The target is a DUF503 domain-containing protein from Eubacteriales.

Target sequence: MCTVGFITIHIPYAQSLKEKRRVVKSVIARTIGKFSVSCIEADYCDLWQKAMIGIGYVSSDQGQADKIENRIRAFYEEFGEFEILDMSFEKFTV

Starting binder: MSKEEEIEKLLDEIKEVLKDLGLEEEFQEVVKEVKKKLPKGIKKVIIMLKVLKAALKNELNKKENN

Computed backbone of the complex, before any changes:
Amino acid sequence: MCTVGFITIHIPYAQSLKEKRRVVKSVIARTIGKFSVSCIEADYCDLWQKAMIGIGYVSSDQGQADKIENRIRAFYEEFGEFEILDMSFEKFTV
Amino acid sequence: MSKEEEIEKLLDEIKEVLKDLGLEEEFQEVVKEVKKKLPKGIKKVIIMLKVLKAALKNELNKKENN
Repeated sequence: MCTVGFITIHIPYAQSLKEKRRVVKSVIARTIGKFSVSCIEADYCDLWQKAMIGIGYVSSDQGQADKIENRIRAFYEEFGEFEILDMSFEKFTV
Repeated sequence: MSKEEEIEKLLDEIKEVLKDLGLEEEFQEVVKEVKKKLPKGIKKVIIMLKVLKAALKNELNKKENN
């Protein structure tokens, strides 16, 4: 089973693409380090104050996938550098 | 590159990663999900496939380190 997550964030303090990319790279690195998942900037790469973080991971069953999803949701809700606009997760039977 | 061509490239790459994982039979499930979601927007499908490819490559790296 493979799960694909999309987290859309607002970065209210970013005043340049360089500053936004620094925040996004930090978020991606911390996500990978915490959960051992794949993580990329999935959309809005040209906007200063908006980003979509793509998260992908494989699990043995749906129960494990749901536990990881809940941990990711809790992790992202605790960041102070951005506001969460949306989170969604989709599952693939692989 | 057109968005349709990007989807085809991503699907080819995903097929190869699944093959290396011993999961080539599961490629048809990916194709089914693309067809199901394509009416909702080609950009969303591209993003979904990019993240899926990244997740599968990460799993392949885990197996190579075992």

All structures and binding effects here are computed, not measured.

## Mutant 1

Q: Does V30T/V51T raise, lower or preserve the starting binder's predicted binding?

A: It preserves it, so the starting design remains the current lead. Binder position 30, in helix 2, only grazes the target either way. In helix 3, Thr51 keeps valine's contacts with target Val4, Gly54 and Ile55, trading Ile40 for Phe6. Threonine's similar branched shape may explain the tolerance.

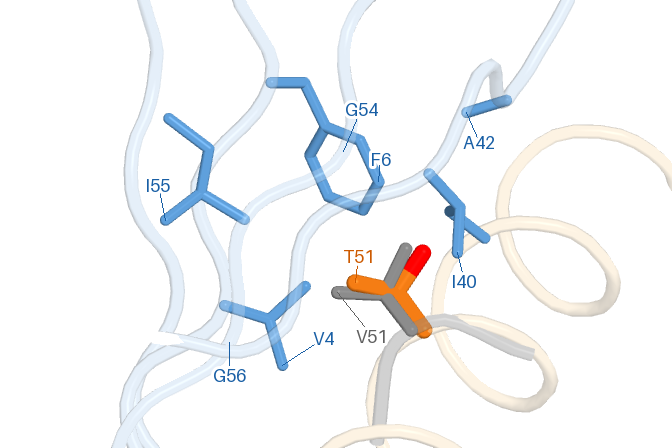
V51T near target Val4, Phe6 and Ile40, with the old side chain gray, the new one orange and target residues blue. Here and below, any dashes link polar atoms that lie close in one sampled model; the description keeps to bonds found in a majority of the models.

## Mutant 2

Q: Is K44R, in helix 3, predicted to let the binder engage the target more strongly?

A: No, about as strongly, and it is not kept. Binder Lys44 only brushes target Glu90. Arginine forms a salt bridge with it, hydrogen-bonds to target Ser88 and lies against Phe6, yet these added contacts bring no clear benefit.

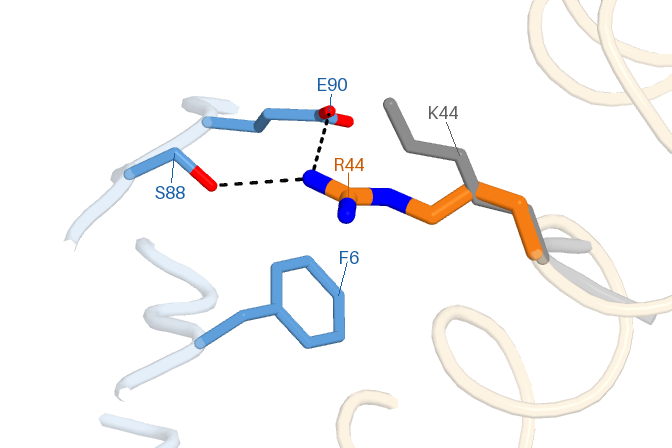
K44R with target Phe6, Ser88 and Glu90.

## Mutant 3

Q: True or false: I47N/K62Y weakens predicted binding.

A: False; it barely shifts, and the lead stands. Both positions are in helix 3. Binder Asn47 keeps isoleucine's contact with target Phe6, exchanging Asp43 and Met52 for Ala42, so a polar residue seems tolerable here. Binder Tyr62 gives up lysine's faint touch on target Ser36.

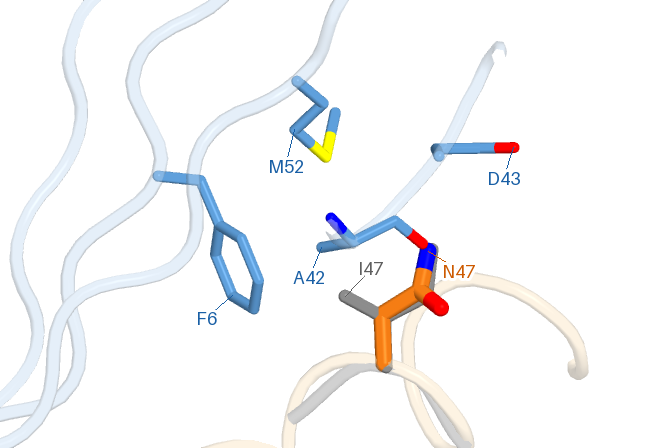
I47N with target Phe6, Ala42, Asp43 and Met52.

## Mutant 4

Q: Sort K40Q/M48I/L49A by prediction: stronger binder, weaker binder or no change.

A: Stronger binder, and it becomes the current lead. In helix 3, binder Met48 rests against target Phe92, whereas Ile48 reaches both Phe92 and Phe6. Binder positions 40 and 49 have no lasting target contact before or after. A branched hydrophobic group fitting against both rings is a plausible cause, though no substitution is tested alone.

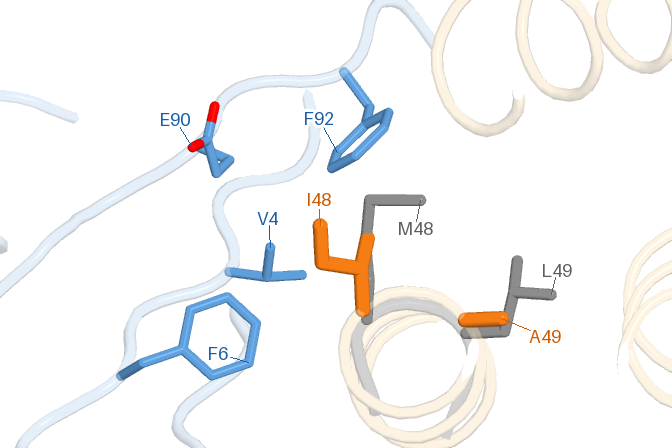
M48I/L49A near target Val4, Phe6, Glu90 and Phe92.

## Mutant 5

Q: Indicate whether E33Q/I47L raises, lowers or preserves predicted binding.

A: It raises it, and both substitutions are carried forward. In helix 2, binder Gln33 keeps glutamate's contact with target Phe92 and its hydrogen bond to the Thr93 backbone, and now also nestles against Thr93. Binder Leu47 stays on target Phe6 while shifting from Asp43 to Ala42. Losing a negative charge near the target's acidic Glu90 may help, but the two substitutions share the credit.

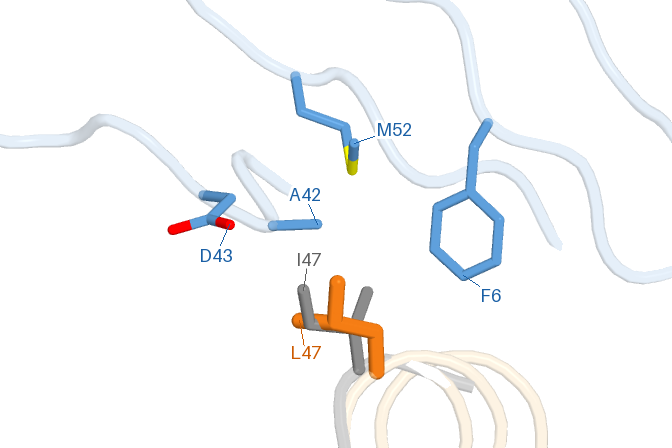
I47L with target Phe6, Ala42, Asp43 and Met52.

## Mutant 6

Q: Will L56Q/E59R, both in helix 3, give stronger predicted engagement?

A: No, far weaker, and it is discarded. In the current lead, binder Leu56 covers target Val94 and Glu59 leans on target Val58. The mutant has no reliably predicted placement, so its contacts are unknown. Putting a polar amide beside Val94 could be costly, as could the charge reversal.

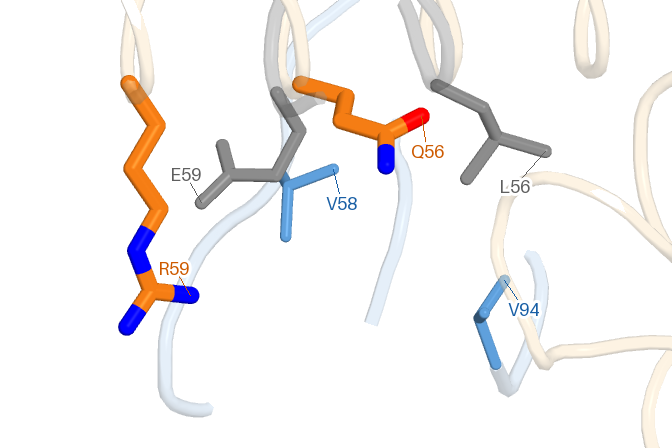
L56Q/E59R overlaid on the earlier pose, beside target Val58 and Val94.

## Mutant 7

Q: True or false: K37E/L47I makes this a weaker binder in the model.

A: True, and the lead is unchanged. Binder Lys37, in helix 2, lies along target Phe92 and forms a salt bridge with Glu90; glutamate instead brings like charges together. Binder Ile47 keeps target Phe6 and Ala42 and adds Asp43 and Met52. Repulsion is the likelier culprit, though the return to isoleucine may contribute.

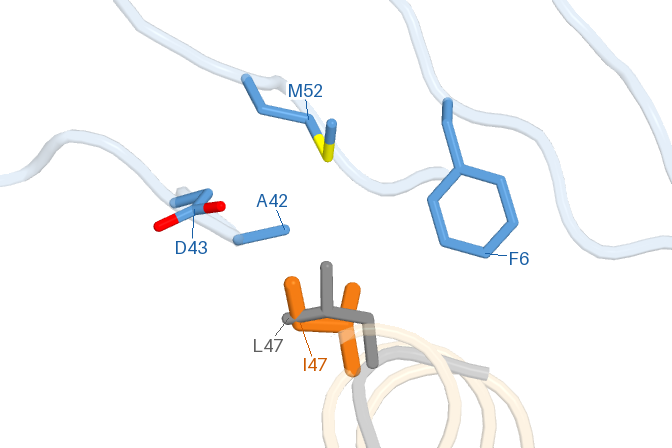
L47I with target Phe6, Ala42, Asp43 and Met52.

## Mutant 8

Q: Which predicted bin fits E26V/Q33V, in helix 2: stronger, weaker or no change?

A: Weaker, by a large margin, so it is dropped. Binder Val33 still meets target Phe92 but loses Thr93, lacking a side chain that can hydrogen-bond to its backbone. Binder Lys37 also loosens its packing against target Glu90 and Phe92. Since binder Glu26 only skims target Val94 and Val26 makes no stable contact, position 33 probably matters more.

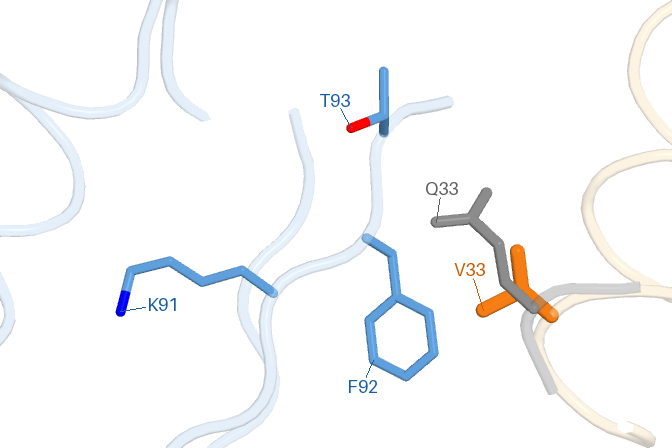
Q33V with target Lys91, Phe92 and Thr93.

## Mutant 9

Q: Does A54L, in helix 3, raise, lower or preserve computed binding?

A: It raises it, making this the current lead. Binder Ala54 hydrogen-bonds through its backbone to target Ser38. Leucine keeps that bond and extends onto target Ile40, probably burying hydrophobic surface that alanine cannot reach. Here the gain belongs to a single substitution.

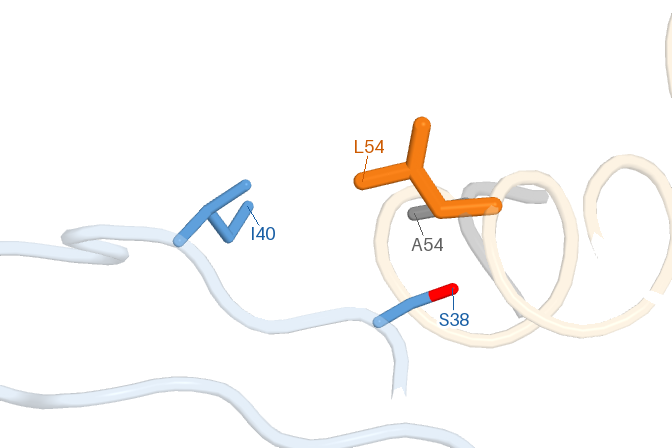
A54L with target Ser38 and Ile40.

## Mutant 10

Q: Is L52S/N58L, in helix 3, expected to make the binder engage more strongly?

A: No, much less strongly, and the lead stays. Binder Leu52 sits against target Cys2 and Val4, while Asn58 only brushes target Ser36 and Ser38. The mutant cannot be placed with confidence. Small, polar serine would leave Leu52's hydrophobic partners uncovered, making it the main suspect.

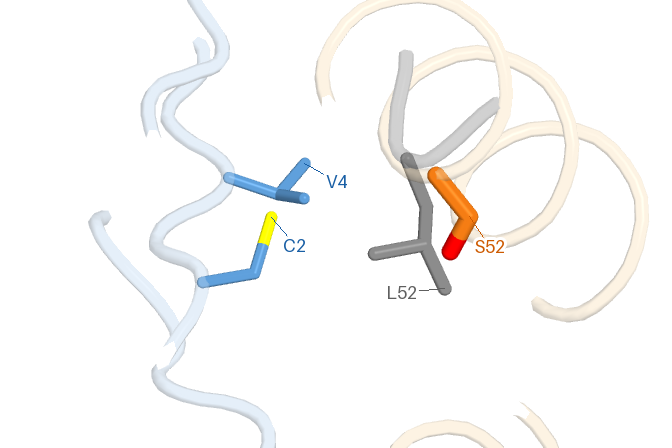
L52S overlaid on the earlier pose, beside target Cys2 and Val4.

## Mutant 11

Q: True or false: V51S is predicted to weaken binding.

A: True, so valine stays. Binder Val51 touches target Val4, Phe6, Ile40, Gly54 and Ile55, but serine retains only Val4 and Phe6. The hydrogen bond from binder Leu54 to target Ser38 also disappears. Given that threonine is tolerated in mutant 1, the loss probably reflects missing bulk more than the added hydroxyl.

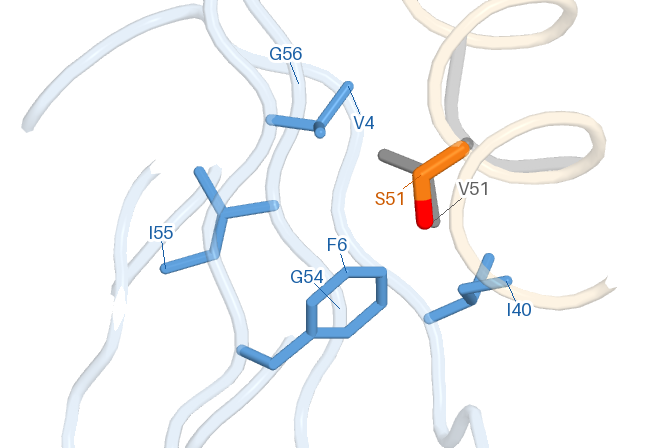
V51S with target Val4, Phe6, Ile40, Gly54, Ile55 and Gly56.

## Mutant 12

Q: Sort E59H by predicted effect: stronger binder, weaker binder or no change.

A: No change, and it is not adopted. Binder His59 leans on target Val58 as glutamate does. The negative charge therefore seems dispensable, which points tentatively toward L56Q in mutant 6, although arginine need not behave like histidine.

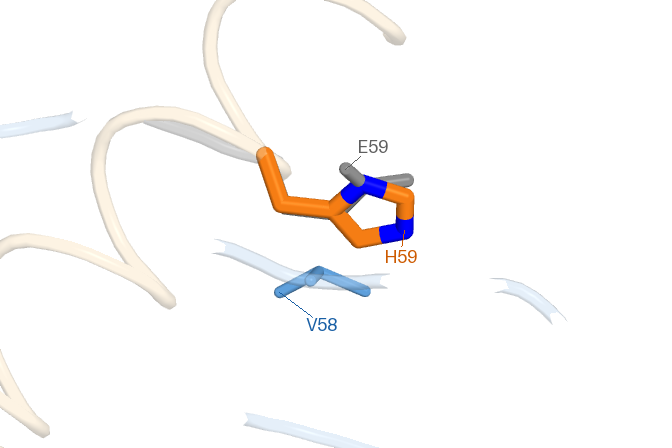
E59H with target Val58.

## Mutant 13

Q: Indicate whether K44E/K62L raises, lowers or preserves modelled binding.

A: It preserves it, leaving the lead in place. Binder Glu44 loses lysine's contact with target Phe6 and sits near the like-charged Glu90, while binder Leu62 no longer grazes target Ser36. The contacts do not explain why this costs so little. With mutant 2, it suggests that position 44 is permissive about charge.

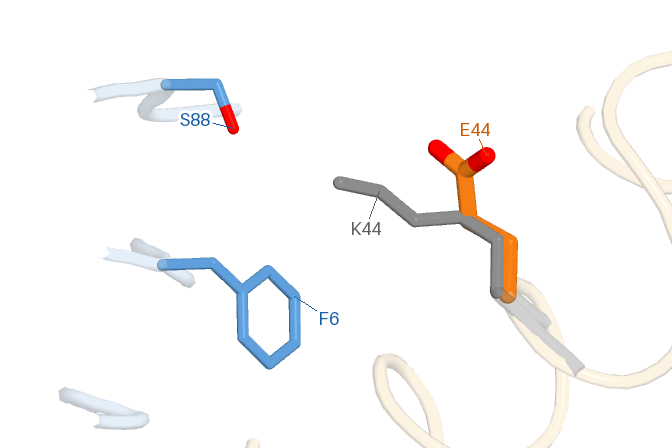
K44E with target Phe6 and Ser88.

## Mutant 14

Q: Will K57E, in helix 3, strengthen predicted engagement?

A: No, it stays about the same, and lysine is retained. Neither side chain at binder position 57 holds a contact with the target, which probably explains why reversing the charge matters little.

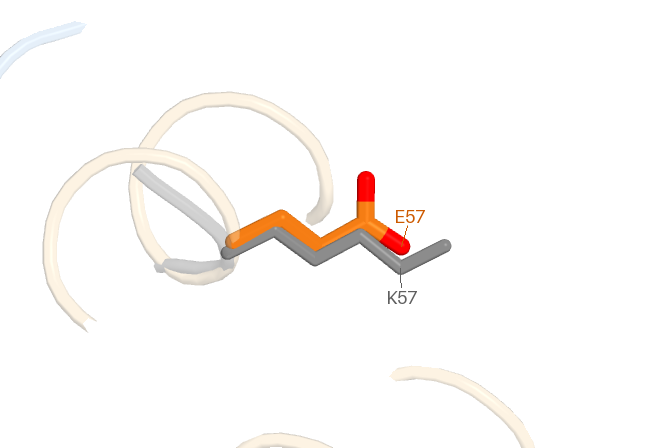
K57E, with no target residue close enough to draw.

## Mutant 15

Q: True or false: Q40N/K43R/E59V is expected to be a weaker binder.

A: True, far weaker, and it is set aside. In the current lead, binder Gln40 skims target Glu90, binder Lys43 forms a salt bridge with target Asp43, and binder Glu59 meets target Val58. The mutant yields no dependable bound structure. Arginine might alter the salt bridge's geometry, or valine, a poor helix former, might unsettle helix 3; the causes cannot be separated.

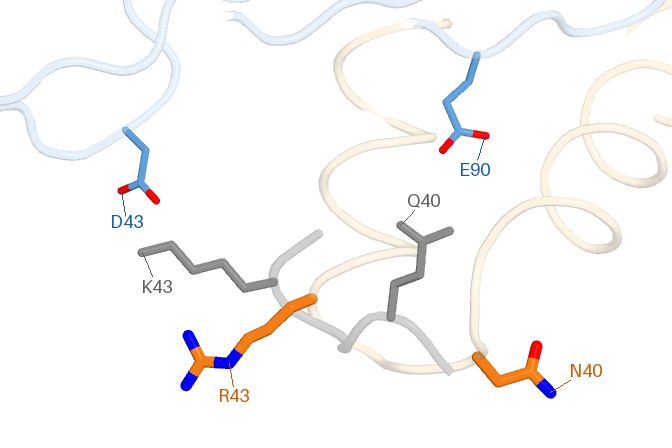
Q40N/K43R overlaid on the earlier pose, beside target Asp43 and Glu90.

## Mutant 16

Q: Where do predictions put K50R/K62R, in helix 3: stronger, weaker or no change?

A: Stronger, and it becomes the current lead. Neither binder arginine touches the target consistently; of the lysines they replace, only Lys62 brushes it, at target Ser36. Binder Leu47 even loses target Ala42. The contacts leave this gain unexplained.

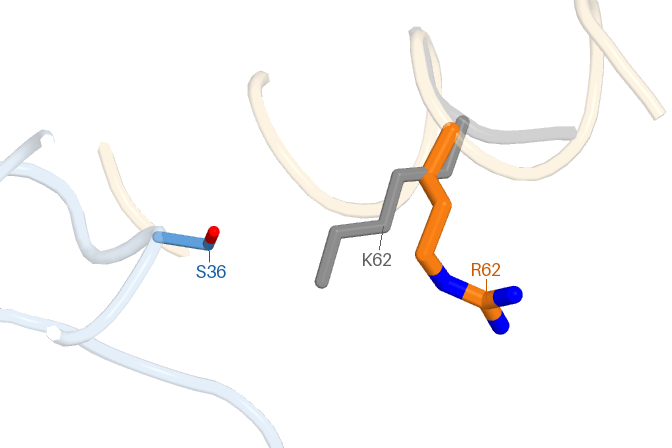
K62R with target Ser36.

## Mutant 17

Q: Does K44R/L52R/L56I raise, lower or preserve predicted binding?

A: It lowers it sharply and is rejected, with no credible placement on the target. In the current lead, binder Lys44 meets target Phe6, Leu52 covers target Cys2 and Val4, and Leu56 covers target Val94. K44R alone is neutral in mutant 2, so suspicion falls on forcing Arg52's charge against a hydrophobic patch, perhaps compounded by the different branching of Ile56.

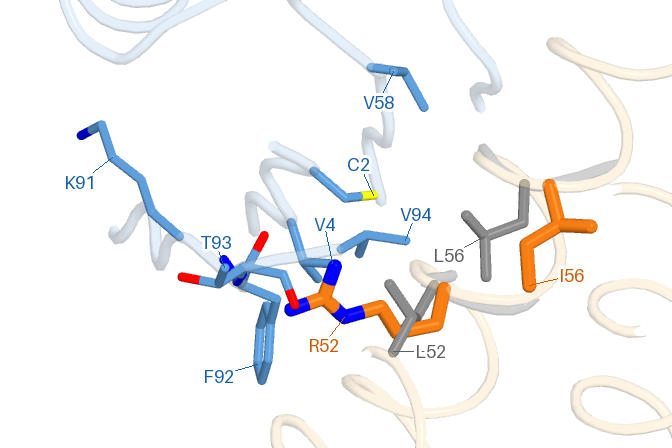
L52R/L56I overlaid on the earlier pose, near target Cys2, Val4, Val58 and Val94.

## Mutant 18

Q: Is L52Y predicted to let the binder engage the target more strongly?

A: No, far less strongly, so leucine stays. Replacing binder Leu52, which fits against target Cys2 and Val4, is by itself enough to leave the bound arrangement uncertain. Tyrosine's rigid ring may be too large for the space. Alongside the serine and arginine mutants, this suggests that the site needs both moderate size and nonpolar character.

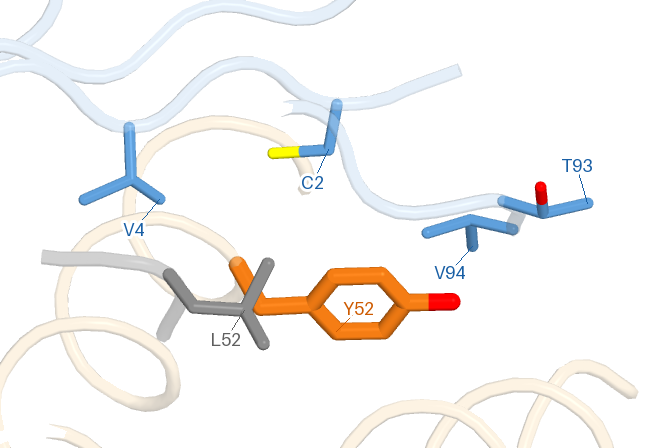
L52Y overlaid on the earlier pose, beside target Cys2, Val4, Thr93 and Val94.

## The resulting design

The best design is mutant 16, which carries E33Q/K40Q/I47L/M48I/L49A/K50R/A54L/K62R relative to the start. Its predicted binding is far better, and its interface is modelled with confidence.

Final binder: MSKEEEIEKLLDEIKEVLKDLGLEEEFQEVVKQVKKKLPQGIKKVILIARVLKLALKNELNRKENN

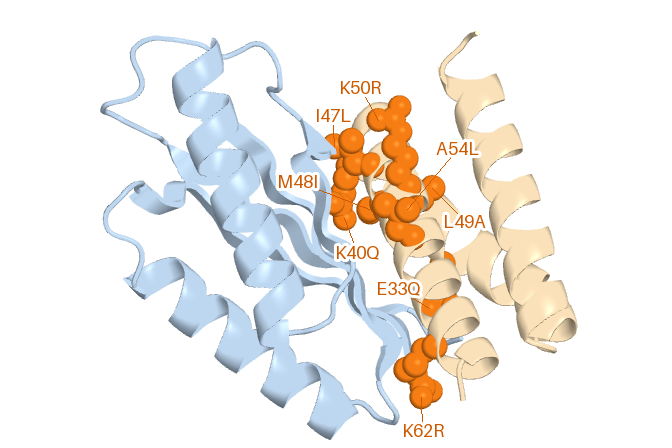
The final complex, with the target pale blue, the binder pale orange and side chains that differ from the start as orange spheres.

## What the target wants

The predictions favor aliphatic side chains on binder helix 3, fitted to the target's strands: Ile48 against target Phe6 and Phe92, a valine-sized residue at 51 over target Val4, Gly54 and Ile55, Leu52 against target Cys2 and Val4, and Leu54 reaching target Ile40. Binder Leu56 on target Val94 also looks worth keeping, though it is never changed alone.

Around this core, they favor binder Gln33 hydrogen-bonding to the target's Thr93 backbone, Lys37 paired with target Glu90 and, less certainly, Lys43 paired with target Asp43. Binder positions 44, 47, 57 and 62 appear more forgiving, and 59 accepts histidine. The favored design also has arginines at 50 and 62, for unclear reasons.

The predictions argue against shrinking binder position 51 to serine or putting tyrosine at 52. On evidence from combined substitutions, they also disfavor serine or arginine at 52, glutamine at 56, a negative charge at 37 and losing the hydrogen bond at 33.